Design review of a minibinder against an SCP2 domain-containing protein

The site on this SCP2 domain-containing protein from a Thermoleophilia bacterium poses a mixed chemical problem. Leucine and isoleucine side chains lie beside exposed backbone groups and serine hydroxyls, with arginines around them. A binder has to cover the nonpolar surface while compensating any polar group it takes away from water.

Target sequence: MSVTFASQEWADSLAVQLRGDAQVRTESVTWIFGPIVVAIDADPEHGLEATAIRIDVFEGDVQGVELIPADSADRLPFVVGGSLARWKSVFAGQLAIGDGILQSRLRVRGDLPTLTRHRALLDAVARVGASIETTWQDELVDAATAG

Starting binder, 88 residues: SELSEEELKELARSSALKLFEAGYDPEEVEENFEELFIEYGQEDFIKIVDGWNDLPDEAQDELFDKYYDKYKKYFIEEFKEFVEEYNQ

This is the structural model for those sequences.
């Protein structure tokens, strides 16, 4: 059963998968710097309002994953932002988050030295998110117009 | 509009100065350029166009593919020049 990207159900699935992943645990052992946010740009053509996914991790423990309003991300310490199409590439296994940041395909806010030292954690989060059977908002609109 | 070679070199020089002032060795730059680009170069690199974050994805990709390799070359060259001048 697939879940819609950027829904609370998708965030819940991510939490389960992150907690079960040995690489995420290993790469997050040194992470003490607060929530990491996946910020998702509005995509009005596909019915998506700007939103964000807050990932709470501390010393190898994924404490929670929560869908939050986009403006709530403004106060959080580490934000990686991008379009629906960019996140679809990331969670289809076609773009590692570290590569997206390097190539300026994803926006980043926060202490960059800390993020670059933990690039492997970001890439592990992307790999784990790619394991979630996902329904994408651009596919819902396309399916509705196929009739 | 096309960015000139000199304009690109000036952006790279600005970034390389930041790295030089941070005290990195030339070997560190060559071996760790990707991390150092994110930390010291990316802010200047995206100035190759006004409003980088507002561009369509395809335009960002095209601009990155067009300018990154030459920016990297200039960044490293300018950094080494700062180090050489300091040591003379």
């Amino acid at each position: 059963m697939s879940v819609t990207f950027a829904s609370q159900e998708w965030a819940d699935s991510l939490a389960v998968q992150l907690r079960g992943d040995a690489q995420v645990r290993t790469e997050s052992v040194t992470w003490i710097f607060g929530p990491i946010v996946v910020a998702i740009d509005a995509d009005p053509e596909h019915g998506l309002e700007a939103t964000a996914i807050r990932i709470d991790v501390f010393e190898g423990d994924v404490q929670g994953v929560e869908l939050i309003p986009a403006d709530s991300a403004d106060r959080l310490p580490f934000v990686v932002g991008g379009s629906l199409a960019r996140w679809k590439s990331v969670f289809a296994g076609q773009l590692a988050i570290g590569d997206g940041i390097l190539q300026s395909r994803l926006r980043v806010r926060g202490d960059l030295p800390t993020l670059t030292r933990h690039r492997a954690l970001l890439d592990a989060v992307a790999r784990v998110g790619a394991s979630i059977e996902t329904t994408w908002q651009d596919e819902l609109v396309d399916a509705a117009t196929a009739g | 509009s096309e960015l000139s070679e000199e304009e690109l070199k000036e952006l790279a020089r600005s970034s390389a100065l930041k790295l030089f002032e941070a005290g990195y060795d030339p070997e560190e730059v060559e071996e760790n350029f990707e991390e150092l680009f994110i930390e010291y170069g990316q802010e200047d690199f995206i100035k190759i166009v006004d409003g980088w974050n507002d561009l369509p994805d395809e335009a960002q990709d095209e601009l990155f593919d067009k300018y990154y390799d030459k920016y990297k070359k200039y960044f490293i060259e300018e950094f080494k020049e700062f180090v050489e001048e300091y040591n003379q």

The starting binder meets the site with its second and third helices and the loop between them. Every structure and binding outcome here comes from computation, with nothing measured. Each candidate is made from and compared with the template, meaning the best design up to that point.

1. E34G/Q42T changes two residues on binder helix 2. E34 rests against target L102 and forms a salt bridge with target R119, while Q42 hydrogen-bonds to target S104 and the backbone of target I101 and L102. Summary for E34G/Q42T: a predicted setback. No reliable bound arrangement emerges. Glycine removes a charge and threonine shortens a polar side chain, so either could be responsible.

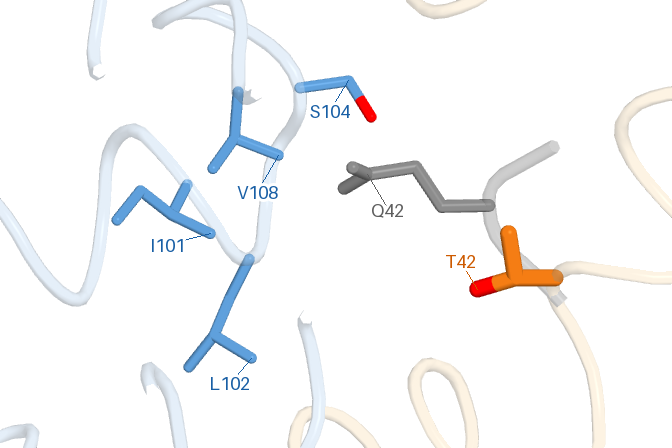
Q42T beside target I101, L102, S104 and V108, with the old side chain gray, the new one orange and target residues blue. Throughout, dashed lines are the polar contacts of just the one model drawn; a bond that most other predictions lack is treated as absent in the text.

2. Q42M changes only the binder glutamine that bonds to the target backbone and S104. Applied to this binder, it yields a looser predicted complex, with no dependable placement on the target. Methionine is similar in length but lacks the amide, which suggests that hydrogen bonding matters here more than filling space.

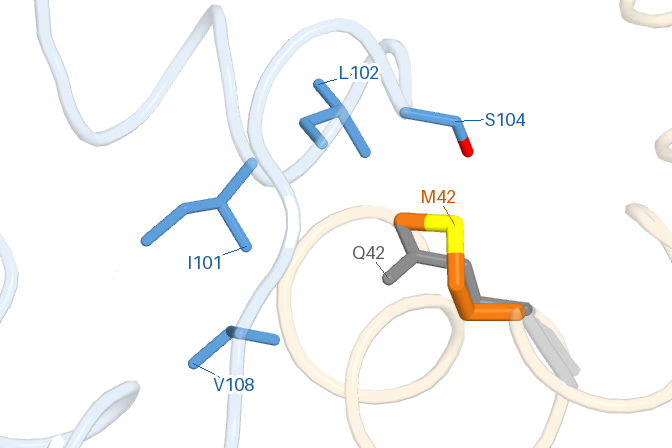
Q42M, overlaid on the template's pose, with target I101, L102, S104 and V108.

3. E35D/Q42Y shortens a helix 2 glutamate that grazes target T116 and replaces the backbone-binding glutamine with an aromatic residue. In this variant, the binder's modelled hold on the target is weaker, and its contacts cannot be assigned. Tyrosine probably cannot reproduce the amide's bonds, although the pair does not isolate that effect.

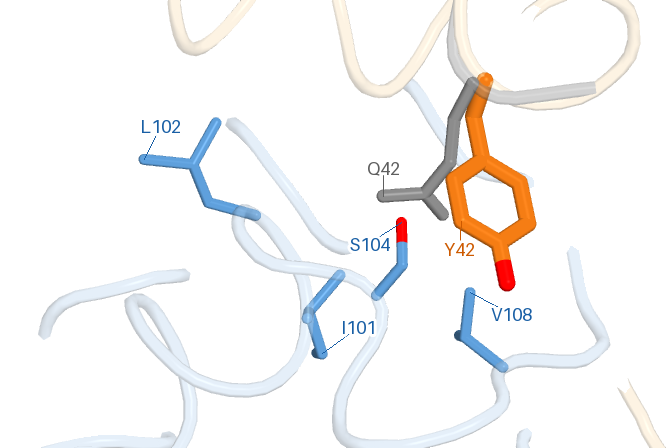
Q42Y, overlaid on the template's pose, with target I101, L102, S104 and V108.

4. E34L puts leucine in place of the helix 2 glutamate that touches target L102 and pairs with target R119. Against this target, the variant is predicted to be a worse binder than the template. Its position on the site is uncertain. Any nonpolar contact that leucine might offer apparently fails to make up for the salt bridge.

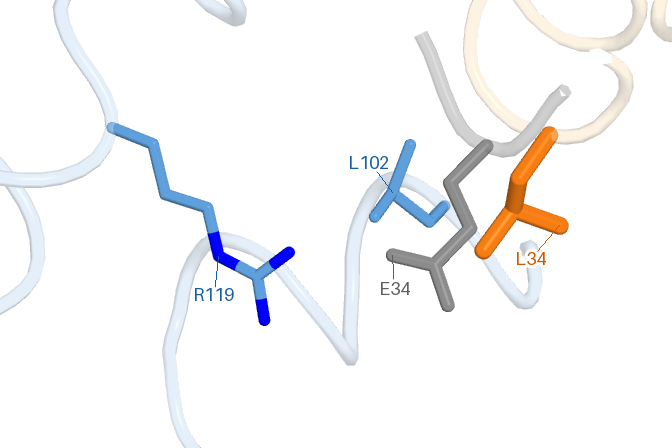
E34L with target L102 and R119.

5. I38R replaces the helix 2 isoleucine nestled against target I101, L102 and L112. Summary for I38R: a computed step backward. The model finds no convincing complex, plausibly because a long, charged side chain is costly to bury among three hydrocarbon side chains.

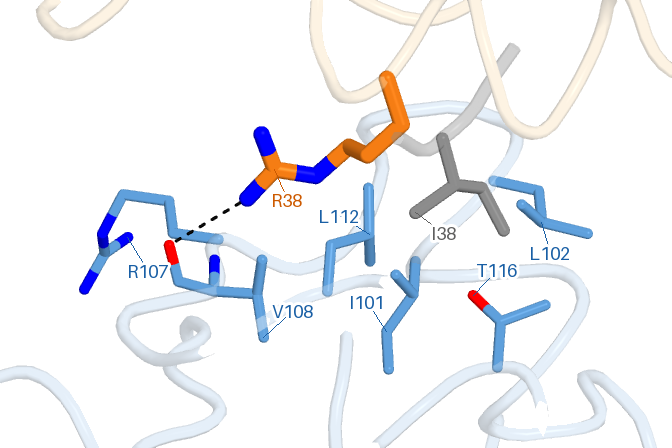
I38R with target I101, L102, R107, V108, L112 and T116.

6. Q42P/N53D alters the hydrogen-bonding glutamine and a binder loop asparagine that lies against target R107. Applied together, the substitutions yield a binder expected to attach more loosely, and no clear binding mode remains. Proline removes the side-chain amide and may distort helix 2, but its effect cannot be separated from that of N53D.

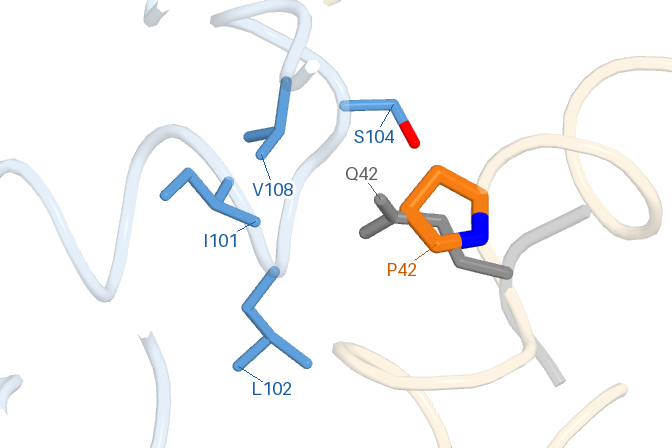
Q42P with target I101, L102, S104 and V108.

7. W52M replaces a binder loop tryptophan that leans on target S104 and hydrogen-bonds to its backbone. In the W52M variant, the predicted hold on the target is weaker, and the docking is unresolved. Methionine has neither the broad ring nor the indole NH, and this template may depend on either.

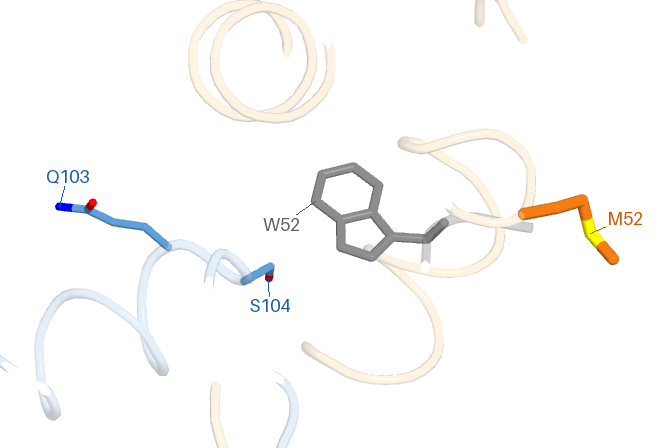
W52M, overlaid on the template's pose, with target Q103 and S104.

8. Q42N/Y68R shortens the backbone-binding glutamine by one carbon and replaces a helix 3 tyrosine that just brushes target L102. Regarding the target, this variant is computed to bind less well than the template. It has no trustworthy placement. The shorter amide may not reach its partners, or arginine may sit poorly beside the target leucine.

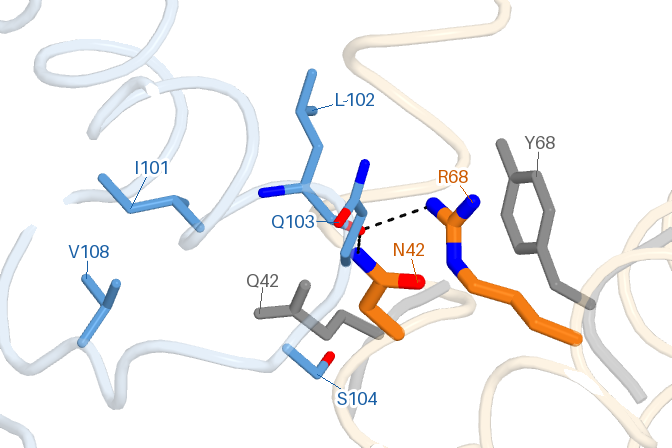
Q42N and Y68R with target I101, L102, Q103, S104 and V108.

9. E39Q removes the charge from a helix 2 residue resting on target P113. Summary for E39Q: a predicted improvement. Binder Q39 touches both L112 and P113 of the target, and a neutral amide is probably easier than a carboxylate to hold against these nonpolar residues. This candidate becomes the template.

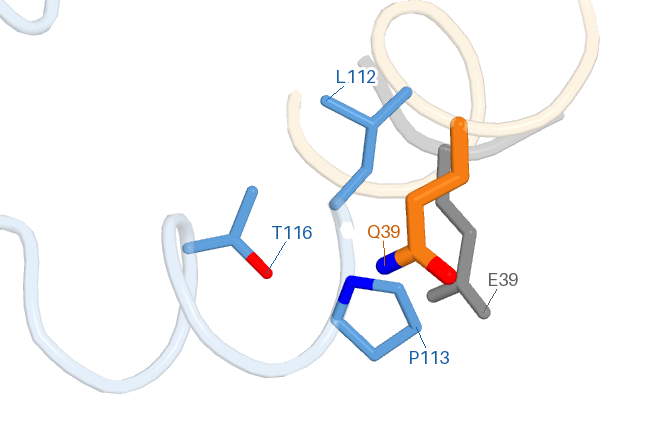
E39Q with target L112, P113 and T116.

10. E35D shortens the helix 2 glutamate that now sits against target T116. Applied to this binder, it yields a tighter predicted complex and is carried forward. D35 keeps the contact and adds a salt bridge to target R119, so the shorter side chain seems to position its charge better. This also points toward Q42Y as the trouble in candidate 3, though the template was different then.

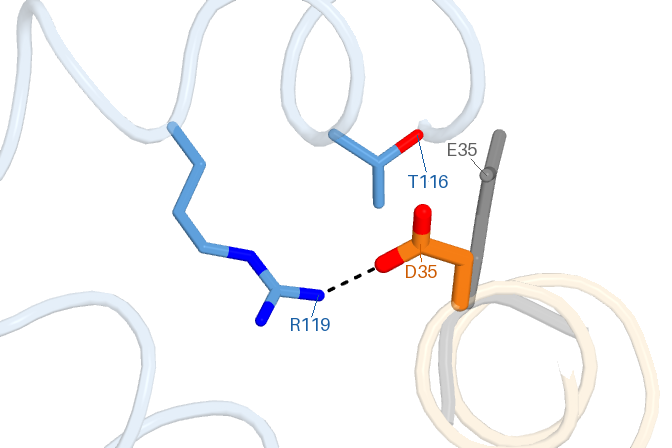
E35D with target T116 and R119.

11. N53Q lengthens the binder loop asparagine beside target R107 by one carbon. In the N53Q variant, the modelled hold on the target is far weaker, so N53 stays. Q53 still lies against R107, and the contacts do not explain the loss.

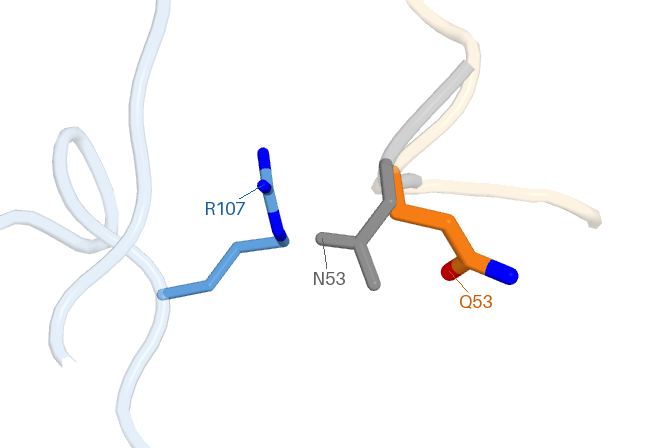
N53Q with target R107.

12. I48A/D57E trims a helix 2 isoleucine with no consistent target contact and lengthens a helix 3 aspartate. That residue, D57, hydrogen-bonds to target S83 and meets target R86 through packing, a salt bridge and a backbone hydrogen bond. Against this target, the variant is predicted to be a better binder than the template, and it takes over that role. E57 keeps all those contacts except the backbone bond. Elsewhere, binder I46 gains contact with target S104 and binder Y68 with target L102, while binder W52 and N53 release target S104 and R107. The interface appears to shift from the loop toward the helices, but neither substitution can be credited alone.

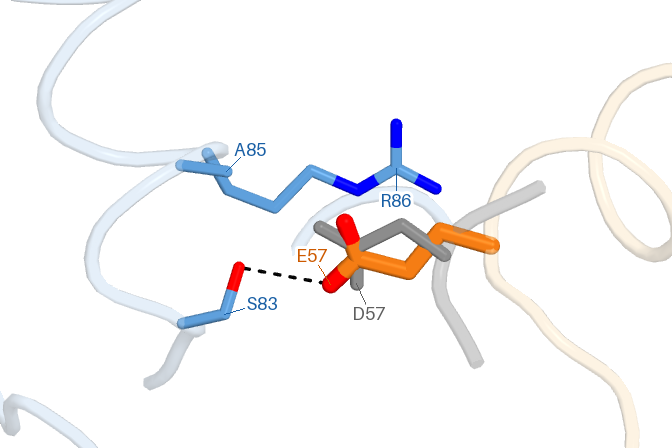
D57E with target S83, A85 and R86.

13. Y40H/K47N changes two helix 2 residues that make no sustained contact with the target. Summary for Y40H/K47N: a computed improvement, and both substitutions enter the template. Neither new residue engages the target steadily, so direct contacts leave the gain unexplained.

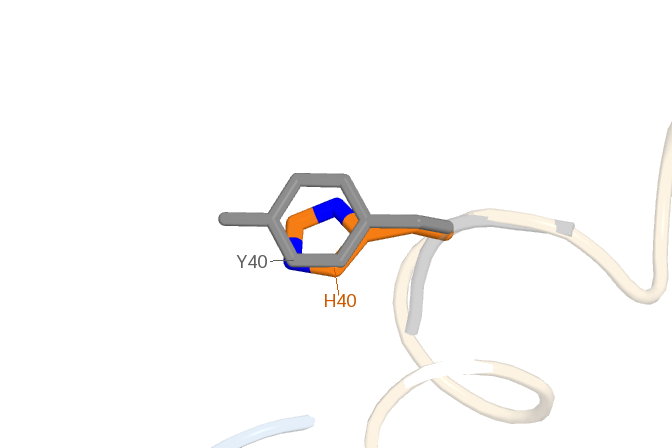
Y40H, with no target residue near enough to be drawn.

14. F37Y/Q42E adds a hydroxyl to the helix 2 phenylalanine on target L102 and turns the backbone-binding amide into an acid. Applied to this binder, the pair yields a far looser predicted complex of uncertain geometry. Charged glutamate cannot donate hydrogen bonds to backbone carbonyls, which is a likely cause, though burying the tyrosine hydroxyl could also contribute.

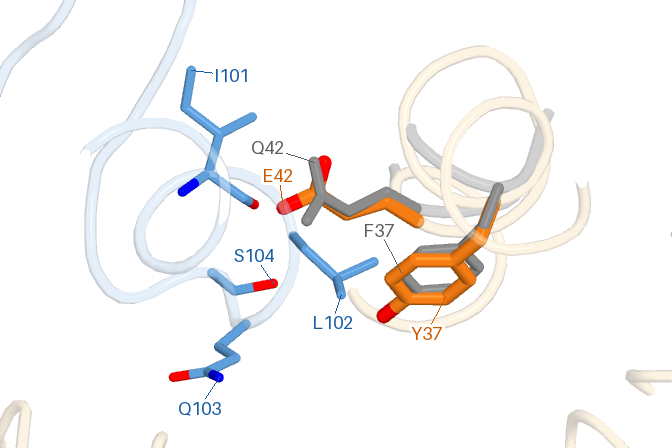
Q42E and F37Y, overlaid on the template's pose, with target I101, L102, Q103 and S104.

15. Q42Y/F64H replaces the same glutamine along with a helix 3 phenylalanine that covers target L102 and Q103. In this variant, the binder's expected hold is much weaker, and no credible docking is found. The amide is lost again, and the smaller, more polar histidine may shield the leucine less well. Their separate costs are unknown.

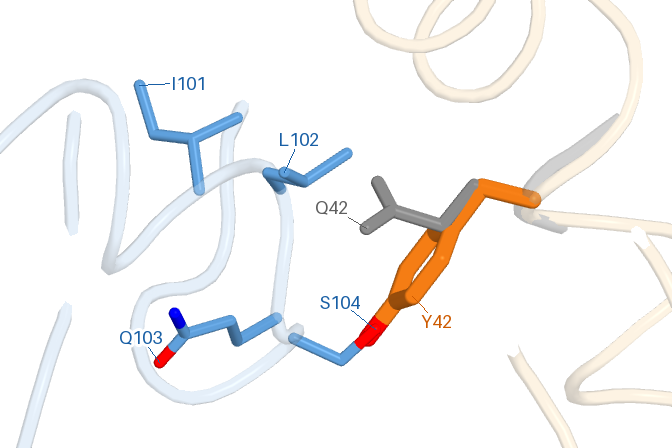
Q42Y, overlaid on the template's pose, with target I101, L102, Q103 and S104.

16. Q39D/E57D places an aspartate on each contacting helix. In the template, Q39 touches target L112 and P113 and hydrogen-bonds to target T116, while E57 engages target S83 and R86. Regarding the target, the variant is predicted to be a far worse binder than the template, with no settled binding mode. Earlier templates dock with D57, so suspicion falls more on the return of negative charge at binder position 39. That fits candidate 9, although the present template may also need the reach of E57.

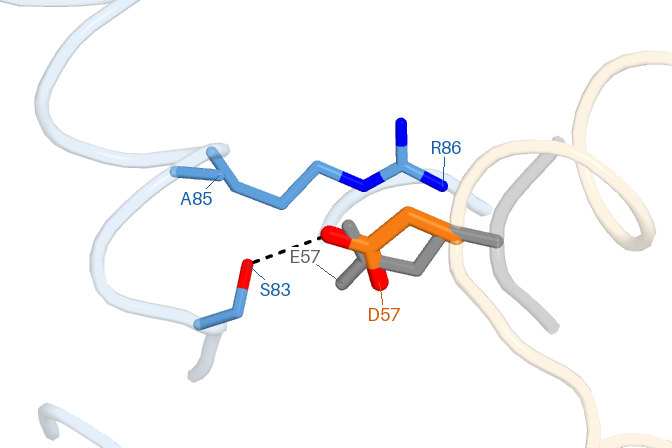
E57D with target S83, A85 and R86.

17. I38R/D61Q changes the helix 2 isoleucine, now against target I101, L102 and T116, and a helix 3 aspartate that forms salt bridges with target R86 and R105. Summary for I38R/D61Q: a large predicted setback. The binder cannot be placed with confidence. I38R is unfavorable alone in candidate 5, and neutralizing D61 may add to the cost.

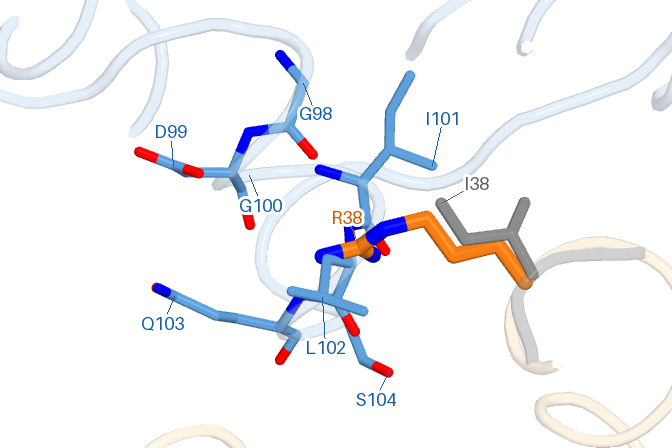
I38R, overlaid on the template's pose, with target residues G98 through S104.

18. E34Q/Q42M neutralizes the binder's partner for target R119 and removes the amide that bonds to target I101, L102 and S104. Applied to this binder, the substitutions yield much looser modelled binding, without a well-defined complex. The result agrees with candidates 2 and 4 and plausibly reflects lost polar interactions, though the share due to E34Q is unknown.

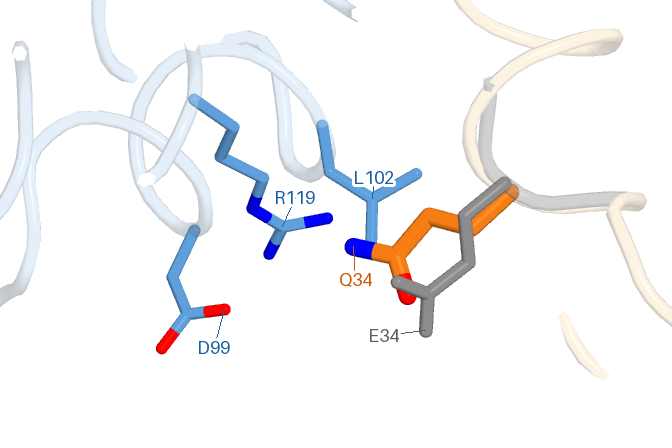
E34Q, overlaid on the template's pose, with target D99, L102 and R119.

The best design overall is candidate 13, which carries E35D/E39Q/Y40H/K47N/I48A/D57E. It is predicted to bind far better than the starting design, and its interface is modelled with confidence.

Final binder sequence: SELSEEELKELARSSALKLFEAGYDPEEVEENFEDLFIQHGQEDFINAVDGWNDLPEEAQDELFDKYYDKYKKYFIEEFKEFVEEYNQ

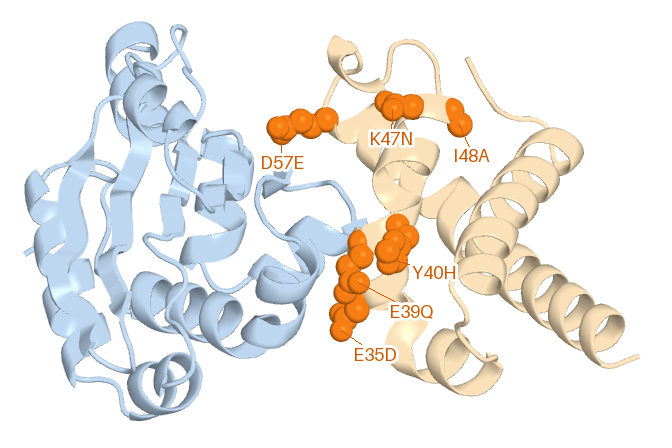
The whole final complex, with the target pale blue, the binder pale orange and side chains that differ from the start shown as orange spheres.

The predictions favor a binder that surrounds target L102 with nonpolar surface, supplied here by binder F37, I38, F64 and Y68. Beside that cluster they favor glutamine at binder position 42, bonded to target S104 and the backbone of target I101 and L102. Every candidate that replaces this glutamine fares worse, although only methionine is tested alone.

Around that center, the models favor acids facing the target's arginines: binder E34 for R119, binder E57 for R86, and binder D61 for both R86 and R105. Aspartate is preferred to glutamate at binder position 35, where it touches target T116, though its salt bridge to R119 is absent from the final model. Binder position 39 does best with a neutral amide against target L112, P113 and T116.

The changes to avoid, on these predictions, are replacing binder Q42, putting arginine at position 38 or an acid at 39, and removing the acid at 34. The binder loop also calls for care, because W52M and N53Q each weaken predicted binding in earlier templates, even though neither position is part of the final interface.